Client: A tryptophan, with another right beside it on the same helix, marks the site I am asking about. The target is a WYL domain-containing protein from Pseudomonas, possibly just one domain of it, and the binder is a nanobody.

The target sequence is: MELIADVHPQIATLLRETPLSHQQDLSDLPSEDWKRLHAKVPLDRETLWWIFGLNDNIRVHAPQVWVDEIRQRLRSMQAFYLEACPA

The starting nanobody is: QVQLVESGGGLVQPGGRLRLSCAASGFTFSLFTLQWYRQSPGTERELVAAIASLGGLTDYGDSVKGRFTISRDNAKTTVYLEMNSLKPEDTATYYCSAFSPSGRYWGRGTQVTVSS

In silico complex, binder last:
Amino acid sequence: MELIADVHPQIATLLRETPLSHQQDLSDLPSEDWKRLHAKVPLDRETLWWIFGLNDNIRVHAPQVWVDEIRQRLRSMQAFYLEACPA
Amino acid sequence: QVQLVESGGGLVQPGGRLRLSCAASGFTFSLFTLQWYRQSPGTERELVAAIASLGGLTDYGDSVKGRFTISRDNAKTTVYLEMNSLKPEDTATYYCSAFSPSGRYWGRGTQVTVSS
Repeated sequence: MELIADVHPQIATLLRETPLSHQQDLSDLPSEDWKRLHAKVPLDRETLWWIFGLNDNIRVHAPQVWVDEIRQRLRSMQAFYLEACPA
Repeated sequence: QVQLVESGGGLVQPGGRLRLSCAASGFTFSLFTLQWYRQSPGTERELVAAIASLGGLTDYGDSVKGRFTISRDNAKTTVYLEMNSLKPEDTATYYCSAFSPSGRYWGRGTQVTVSS
């Protein structure tokens, strides 16, 4: 499965030292110092847990199943701290 | 060359405490999830604890929650397991493991024996 994500510059530096796979690519993004990551990775829970451990230093774009799971977890966390305003 | 070297195992009485260490070298430590696994003879290796690369996310096996604490020091490339309130059921070989999507490494293990 191909992971497509943007990563913080410090994470990009580490990924150059130890690539996720032979097919890893890191490229520049317009108007920011984060890098676009493409890499083939296993589609499994341990890899997803590894991604969660990078917290706000990664923005996942694909695969969509991971994007959806990240969104759901963020909504659950956000709900702890946000109260609905009266309509 | 990748190395994970556990230390701090030994014999301890029930209710005692131990601190395990795992010194790592030969890979980009701060990119990896670090884990402790354990195995007794005749059983499958089981996850004891895991800590994310940036240290902010941890997970524990149900039987050790509240008694064991995993931590890491990325500057020293070392992961630790603080073990408190030890029970005979904690007797096992404890293995350090490092994981990223690129692969997994294992240490050779250190023996922990909890016996009166």

Consultant: That is target W50, next to W49. Numbering runs sequentially along each chain, without an antibody scheme. All structures and binding outcomes here are computational estimates, and none has been measured. Each design is built on the best so far, the incumbent, and compared with it.

Client: Is the binder replacement S100→V bad news for binding?

Consultant: Yes, a large loss is predicted. S100, in CDR3, only grazes target W50, and with valine there is no reliable bound structure, so the contacts cannot explain the loss. The starting nanobody remains the incumbent.

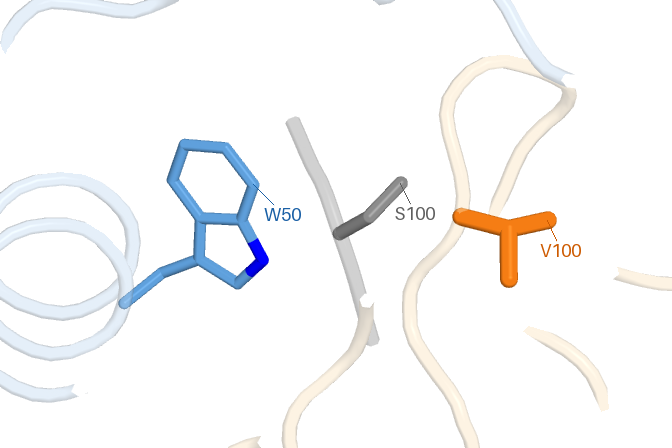
S100→V beside target W50, laid onto the incumbent's pose, with the old side chain gray, the new one orange and the target's residues blue. Each close-up shows one of several predicted models, with close polar atoms joined by dashes; only those that persist from model to model count as bonds in the text.

Client: What's the likely effect of L31→I, L54→Q and L57→M together?

Consultant: Likely a gain in binding. In CDR1, I31 keeps leucine's contacts with target L14 and W50, including the backbone hydrogen bond to W50, while trading L15 and T18 for I11. In CDR2, Q54 still touches the target's own L54, reaches I11 and adds a backbone-to-backbone hydrogen bond with target G53. M57 lies against target W49 and F52, as leucine does. The hydrophobic fit or the added bond may help, but no replacement can be credited alone. All three carry forward.

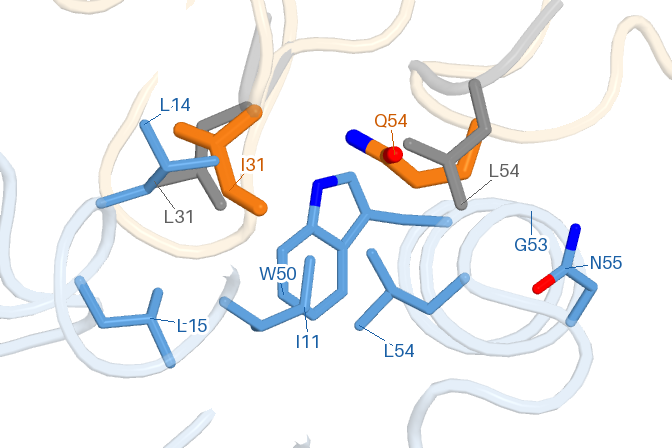
L31→I and L54→Q among target I11, L14, L15, W50, G53 and L54.

Client: Should S30→Y with F99→R and R104→K be considered a gain-of-binding variant?

Consultant: No, it is predicted to lose heavily, with no credible docking. In the incumbent, S30 of CDR1 brushes target L14. In CDR3, F99 rests on target E46, T47 and W50, and R104 forms a salt bridge with E46. Putting a charge in place of the ring could be costly, but so could the bulkier tyrosine or the altered bridge.

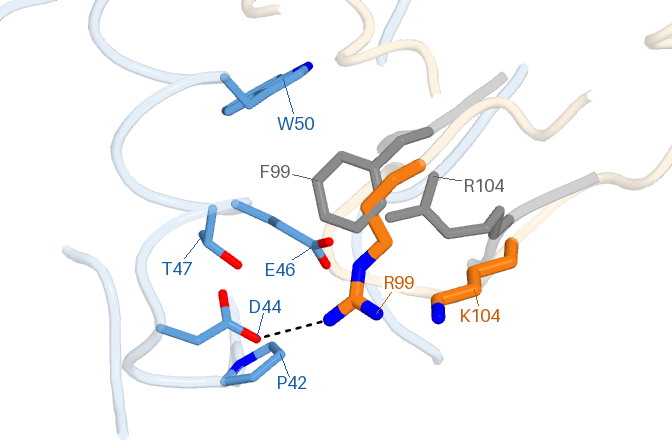
F99→R and R104→K near target E46, T47 and W50.

Client: Are T33→S, A52→I and S102→E bad news for binding?

Consultant: Yes, the prediction is much worse, and no complex can be trusted. Beforehand, T33 of CDR1 and A52 of CDR2 sit against target W49, with A52 also on G53. S102 of CDR3 touches target L20 and bonds to it backbone to backbone. Isoleucine or glutamate may crowd places suited to small residues, though the causes cannot be separated.

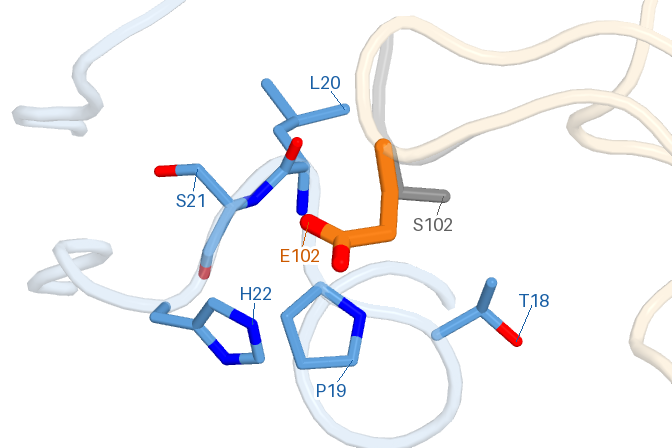
S102→E beside the target stretch from T18 to H22.

Client: What's the likely effect of F99→M alone?

Consultant: Likely a loss in binding. Methionine keeps the contact with target E46 but gives up T47 and W50, and binder Q35 loses its hydrogen bond to E46. I infer that a flexible chain covers this surface less well than a broad, flat ring. F99 stays.

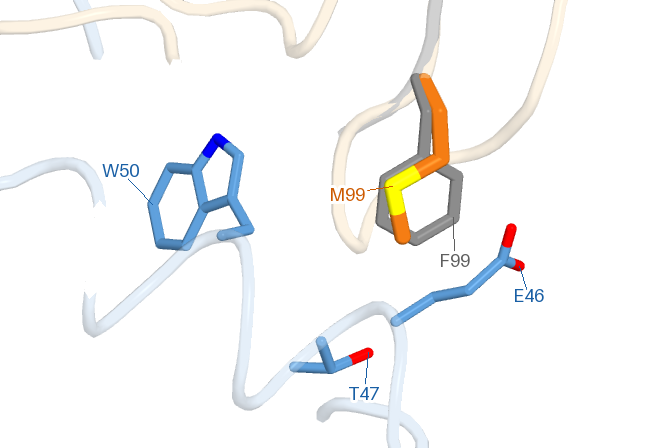
F99→M with target E46, T47 and W50.

Client: Should S53→Q be considered a gain-of-binding variant?

Consultant: Yes, it is predicted to gain. Serine, in CDR2, scarcely reaches target G53 and L54. The longer glutamine lies against both and hydrogen-bonds to the backbone of target W50, while binder T33 also gains contact with W50. That apparently outweighs losing the bond from Q35 to target E46, and the contacts of A52 with target G53 and Q54 with target I11. This becomes the incumbent.

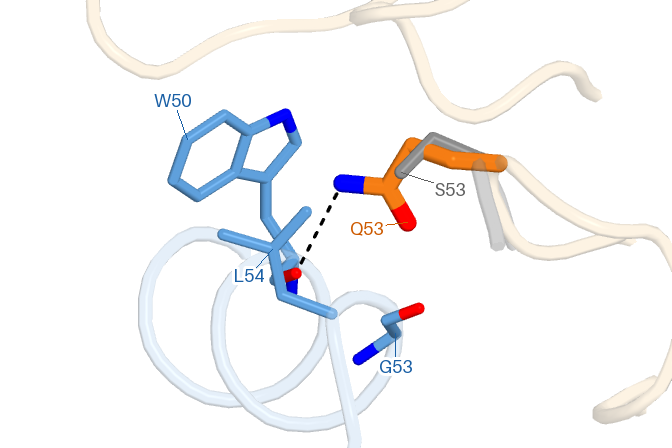
S53→Q with target W50, G53 and L54.

Client: On this incumbent, is S100→V bad news for binding?

Consultant: No, it is predicted to be good news. Valine rests against target W50, which serine only skims, and binder S102 gains a hydrogen bond to the backbone of target P19. A nonpolar side chain plausibly suits the tryptophan, yet the same replacement fares badly in the starting nanobody. Its benefit evidently depends on the intervening CDR1 and CDR2 changes, though which ones is unclear. V100 carries forward.

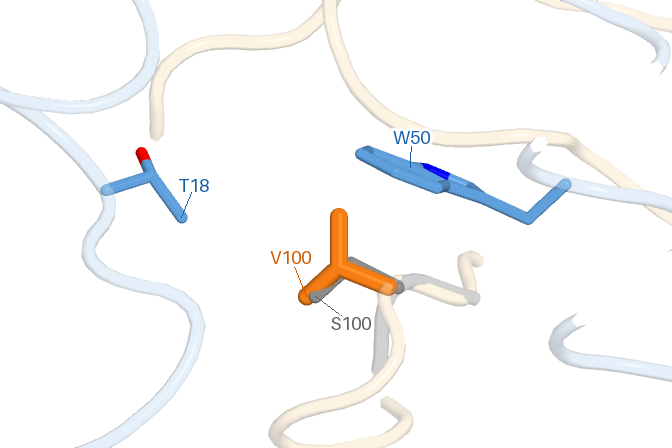
S100→V near target T18 and W50.

Client: What's the likely effect of A50→M, D59→I and P101→V?

Consultant: Likely a large loss, with no dependable binding arrangement. In the incumbent's CDR2, A50 touches target W49 and D59 only just meets it. P101, in CDR3, nestles among target L20, V41, T47 and W50. Both areas change at once, so neither can take the blame alone.

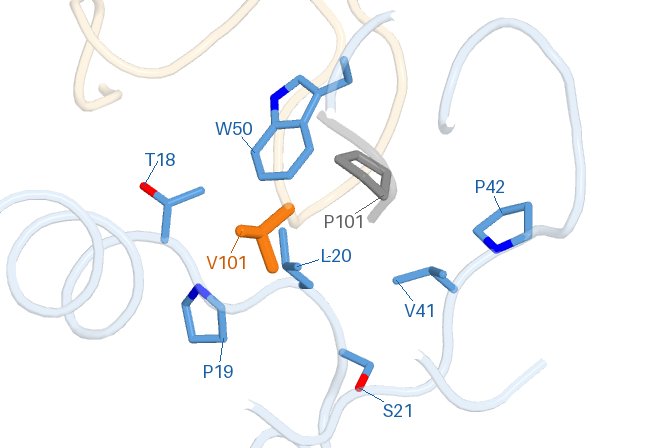
P101→V laid onto the incumbent's pose, among target L20, V41, P42 and W50.

Client: Should P101→T be considered a gain-of-binding variant?

Consultant: No, predicted binding falls sharply, and no convincing complex emerges. Proline's ring both fits that largely nonpolar cluster and restricts the loop's backbone. Threonine is similar in size but more polar and lacks the ring, so it may sacrifice the fit, the loop shape or both.

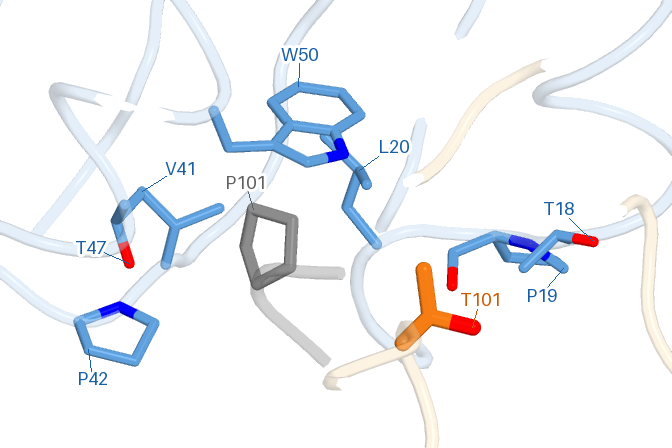
P101→T laid onto the incumbent's pose, among target L20, V41, T47 and W50.

Client: Is F99→I bad news for binding?

Consultant: Yes, very bad in the prediction, which finds no reliable placement for the nanobody. Isoleucine is hydrophobic too, but shorter and branched near the backbone. It probably cannot span target E46, T47 and W50 as phenylalanine does.

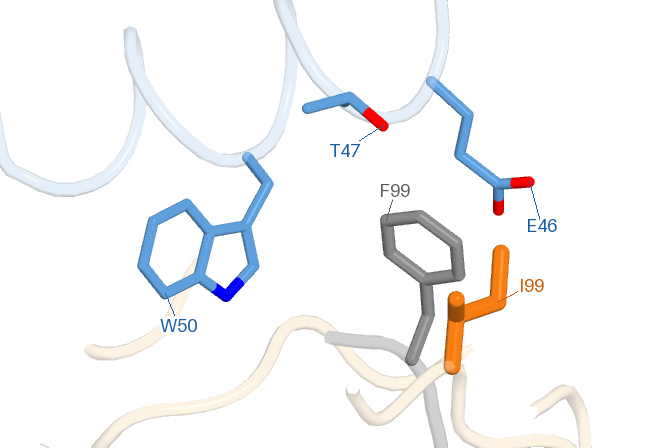
F99→I laid onto the incumbent's pose, by target E46, T47 and W50.

Client: What's the likely effect of F99→M now that Q53 and V100 are present?

Consultant: Likely a large loss. Earlier, methionine yields a modelled complex with reduced contact, but here it yields no trustworthy one. The contacts do not explain that difference, although both results suggest that this position needs the ring.

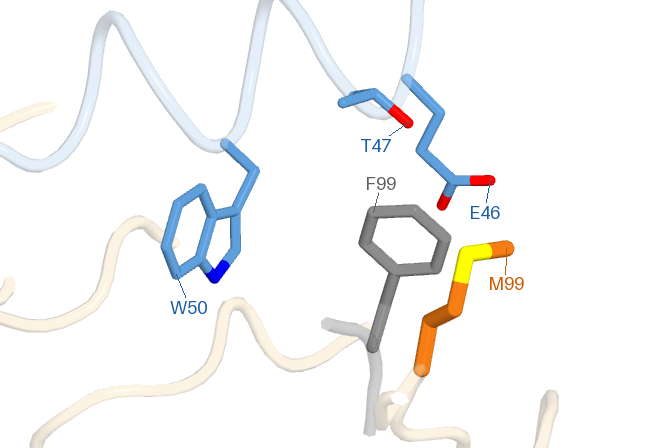
F99→M laid onto the incumbent's pose, by target E46, T47 and W50.

Client: Should S30→G with F32→T and M57→L be considered a gain-of-binding variant?

Consultant: No, it is expected to bind much less well. G30 grazes target L14 just as serine does, and L57 keeps target W49 and F52. In CDR1, however, F32 leans on target T18, whereas threonine merely brushes W50. Binder V100 also loses its hold on W50. New contacts from T28 to target L14 and T18, and from I31 to target L15, do not compensate. The missing ring is a suspect, but this design does not isolate it.

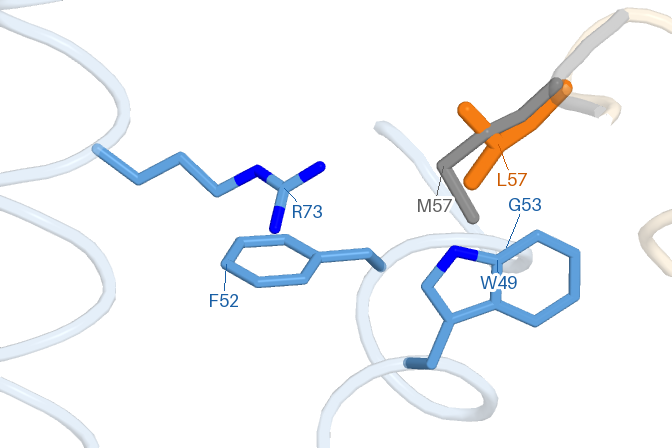
M57→L with target W49, F52, G53 and R73.

Client: Are I31→M, T33→S and M57→I bad news for binding?

Consultant: Yes, a steep drop is predicted. M31 trades target I11 for L15, keeping L14, T18 and W50. S33, lacking threonine's methyl group, hardly reaches target W49 and W50, and I57 keeps W49 but loses F52. Binder Q53 shifts its packing from target L54 to W50, and S102 gains a backbone bond with target L20. Thinner coverage of the target's aromatics may be the cost, with no single replacement proven responsible.

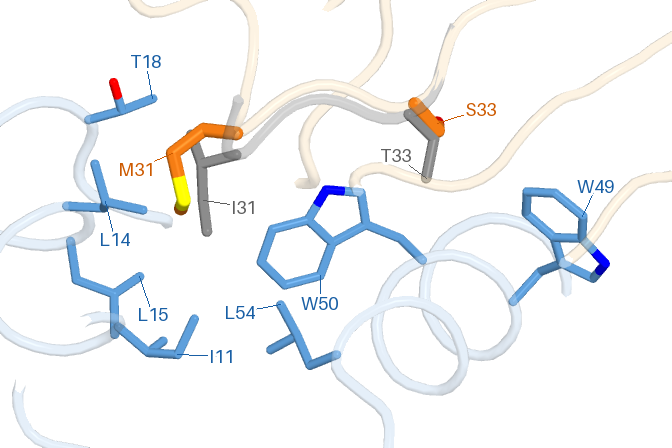
I31→M and T33→S among target I11, L14, L15, T18, W49 and W50.

Client: What's the likely effect of T28→K, D59→N and S102→R?

Consultant: Likely a large loss, without a credible bound structure. In the incumbent, T28 of CDR1 hydrogen-bonds to target E17 and T18, S102 bonds to the backbone of target P19 and touches L20, and D59 is marginal at target W49. Long, charged side chains may be unable to reproduce the close bonds of threonine and serine, but their individual effects are unknown.

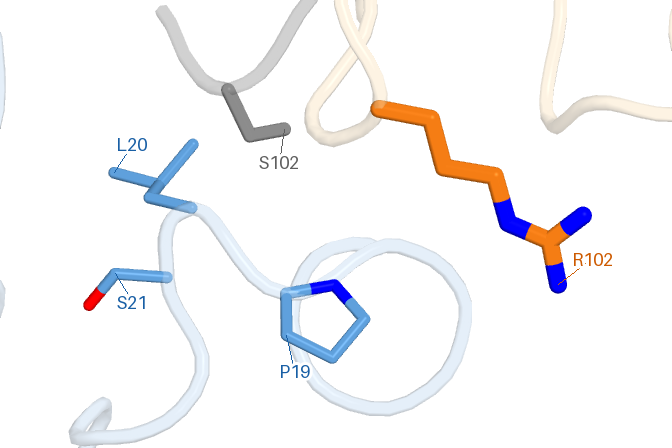
S102→R laid onto the incumbent's pose, beside target P19, L20 and S21.

Client: Should F32→L be considered a gain-of-binding variant?

Consultant: No, it is predicted to lose binding. Phenylalanine reaches target T18, while leucine makes no lasting contact with the target. Binder I31 picks up target L15, apparently not enough. Since threonine also loses T18, the ring's reach seems to matter. F32 stays.

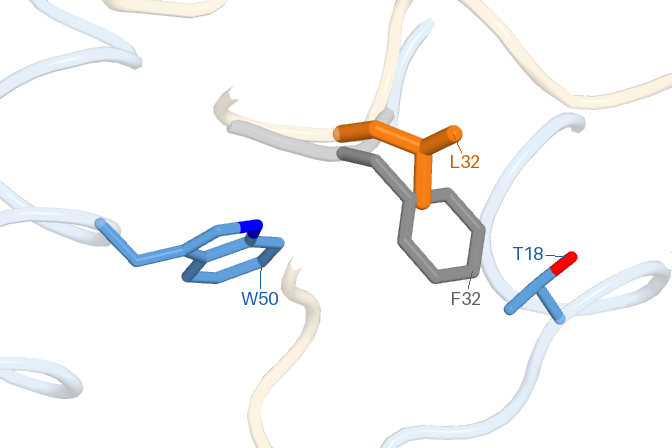
F32→L near target T18 and W50.

Client: Is P101→V by itself bad news for binding?

Consultant: Yes, the predicted loss is large, and the complex cannot be modelled reliably. Valine is nonpolar, yet like threonine it fails to stand in for proline against target L20, V41, T47 and W50. That points to proline's shape or backbone constraint rather than hydrophobicity alone.

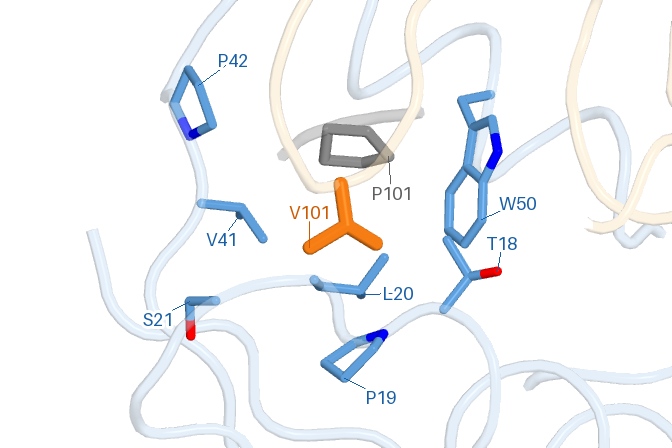
P101→V laid onto the incumbent's pose, among target T18, L20, V41, P42 and W50.

Client: Which design is best overall?

Consultant: The incumbent carrying L31→I, S53→Q, L54→Q, L57→M and S100→V. It is predicted to bind far better than the start, and its interface is modelled with confidence.

Its sequence is: QVQLVESGGGLVQPGGRLRLSCAASGFTFSIFTLQWYRQSPGTERELVAAIAQQGGMTDYGDSVKGRFTISRDNAKTTVYLEMNSLKPEDTATYYCSAFVPSGRYWGRGTQVTVSS

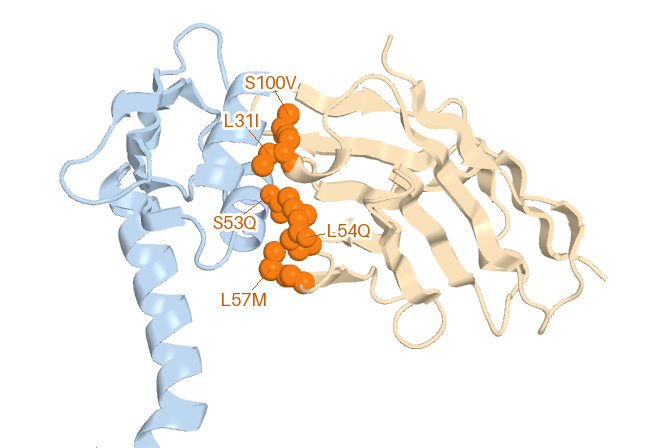
The whole final complex, with the target pale blue, the binder pale orange and the side chains that differ from the start as orange spheres.

Client: What does this target want from a binder?

Consultant: The predictions favor surrounding target W50 with close-fitting, mostly nonpolar side chains: binder I31, T33, F99, P101 and, once the other retained replacements are present, V100. Single replacements give the clearest support for phenylalanine at 99, proline at 101, phenylalanine at 32 against target T18, and glutamine at 53, long enough to bond to the backbone of target W50.

Other features are tested only in combinations. Binder A50, A52 and M57 cover target W49, with M57 reaching F52. Small hydroxyl-bearing residues bond at the edges, T28 to target E17 and T18 and S102 to target P19, while R104 pairs with target E46.

The predictions disfavor swapping the rings at binder 32, 99 or 101 for open chains, even hydrophobic ones. More tentatively, they discourage bulky or charged replacements where small residues sit close to the target.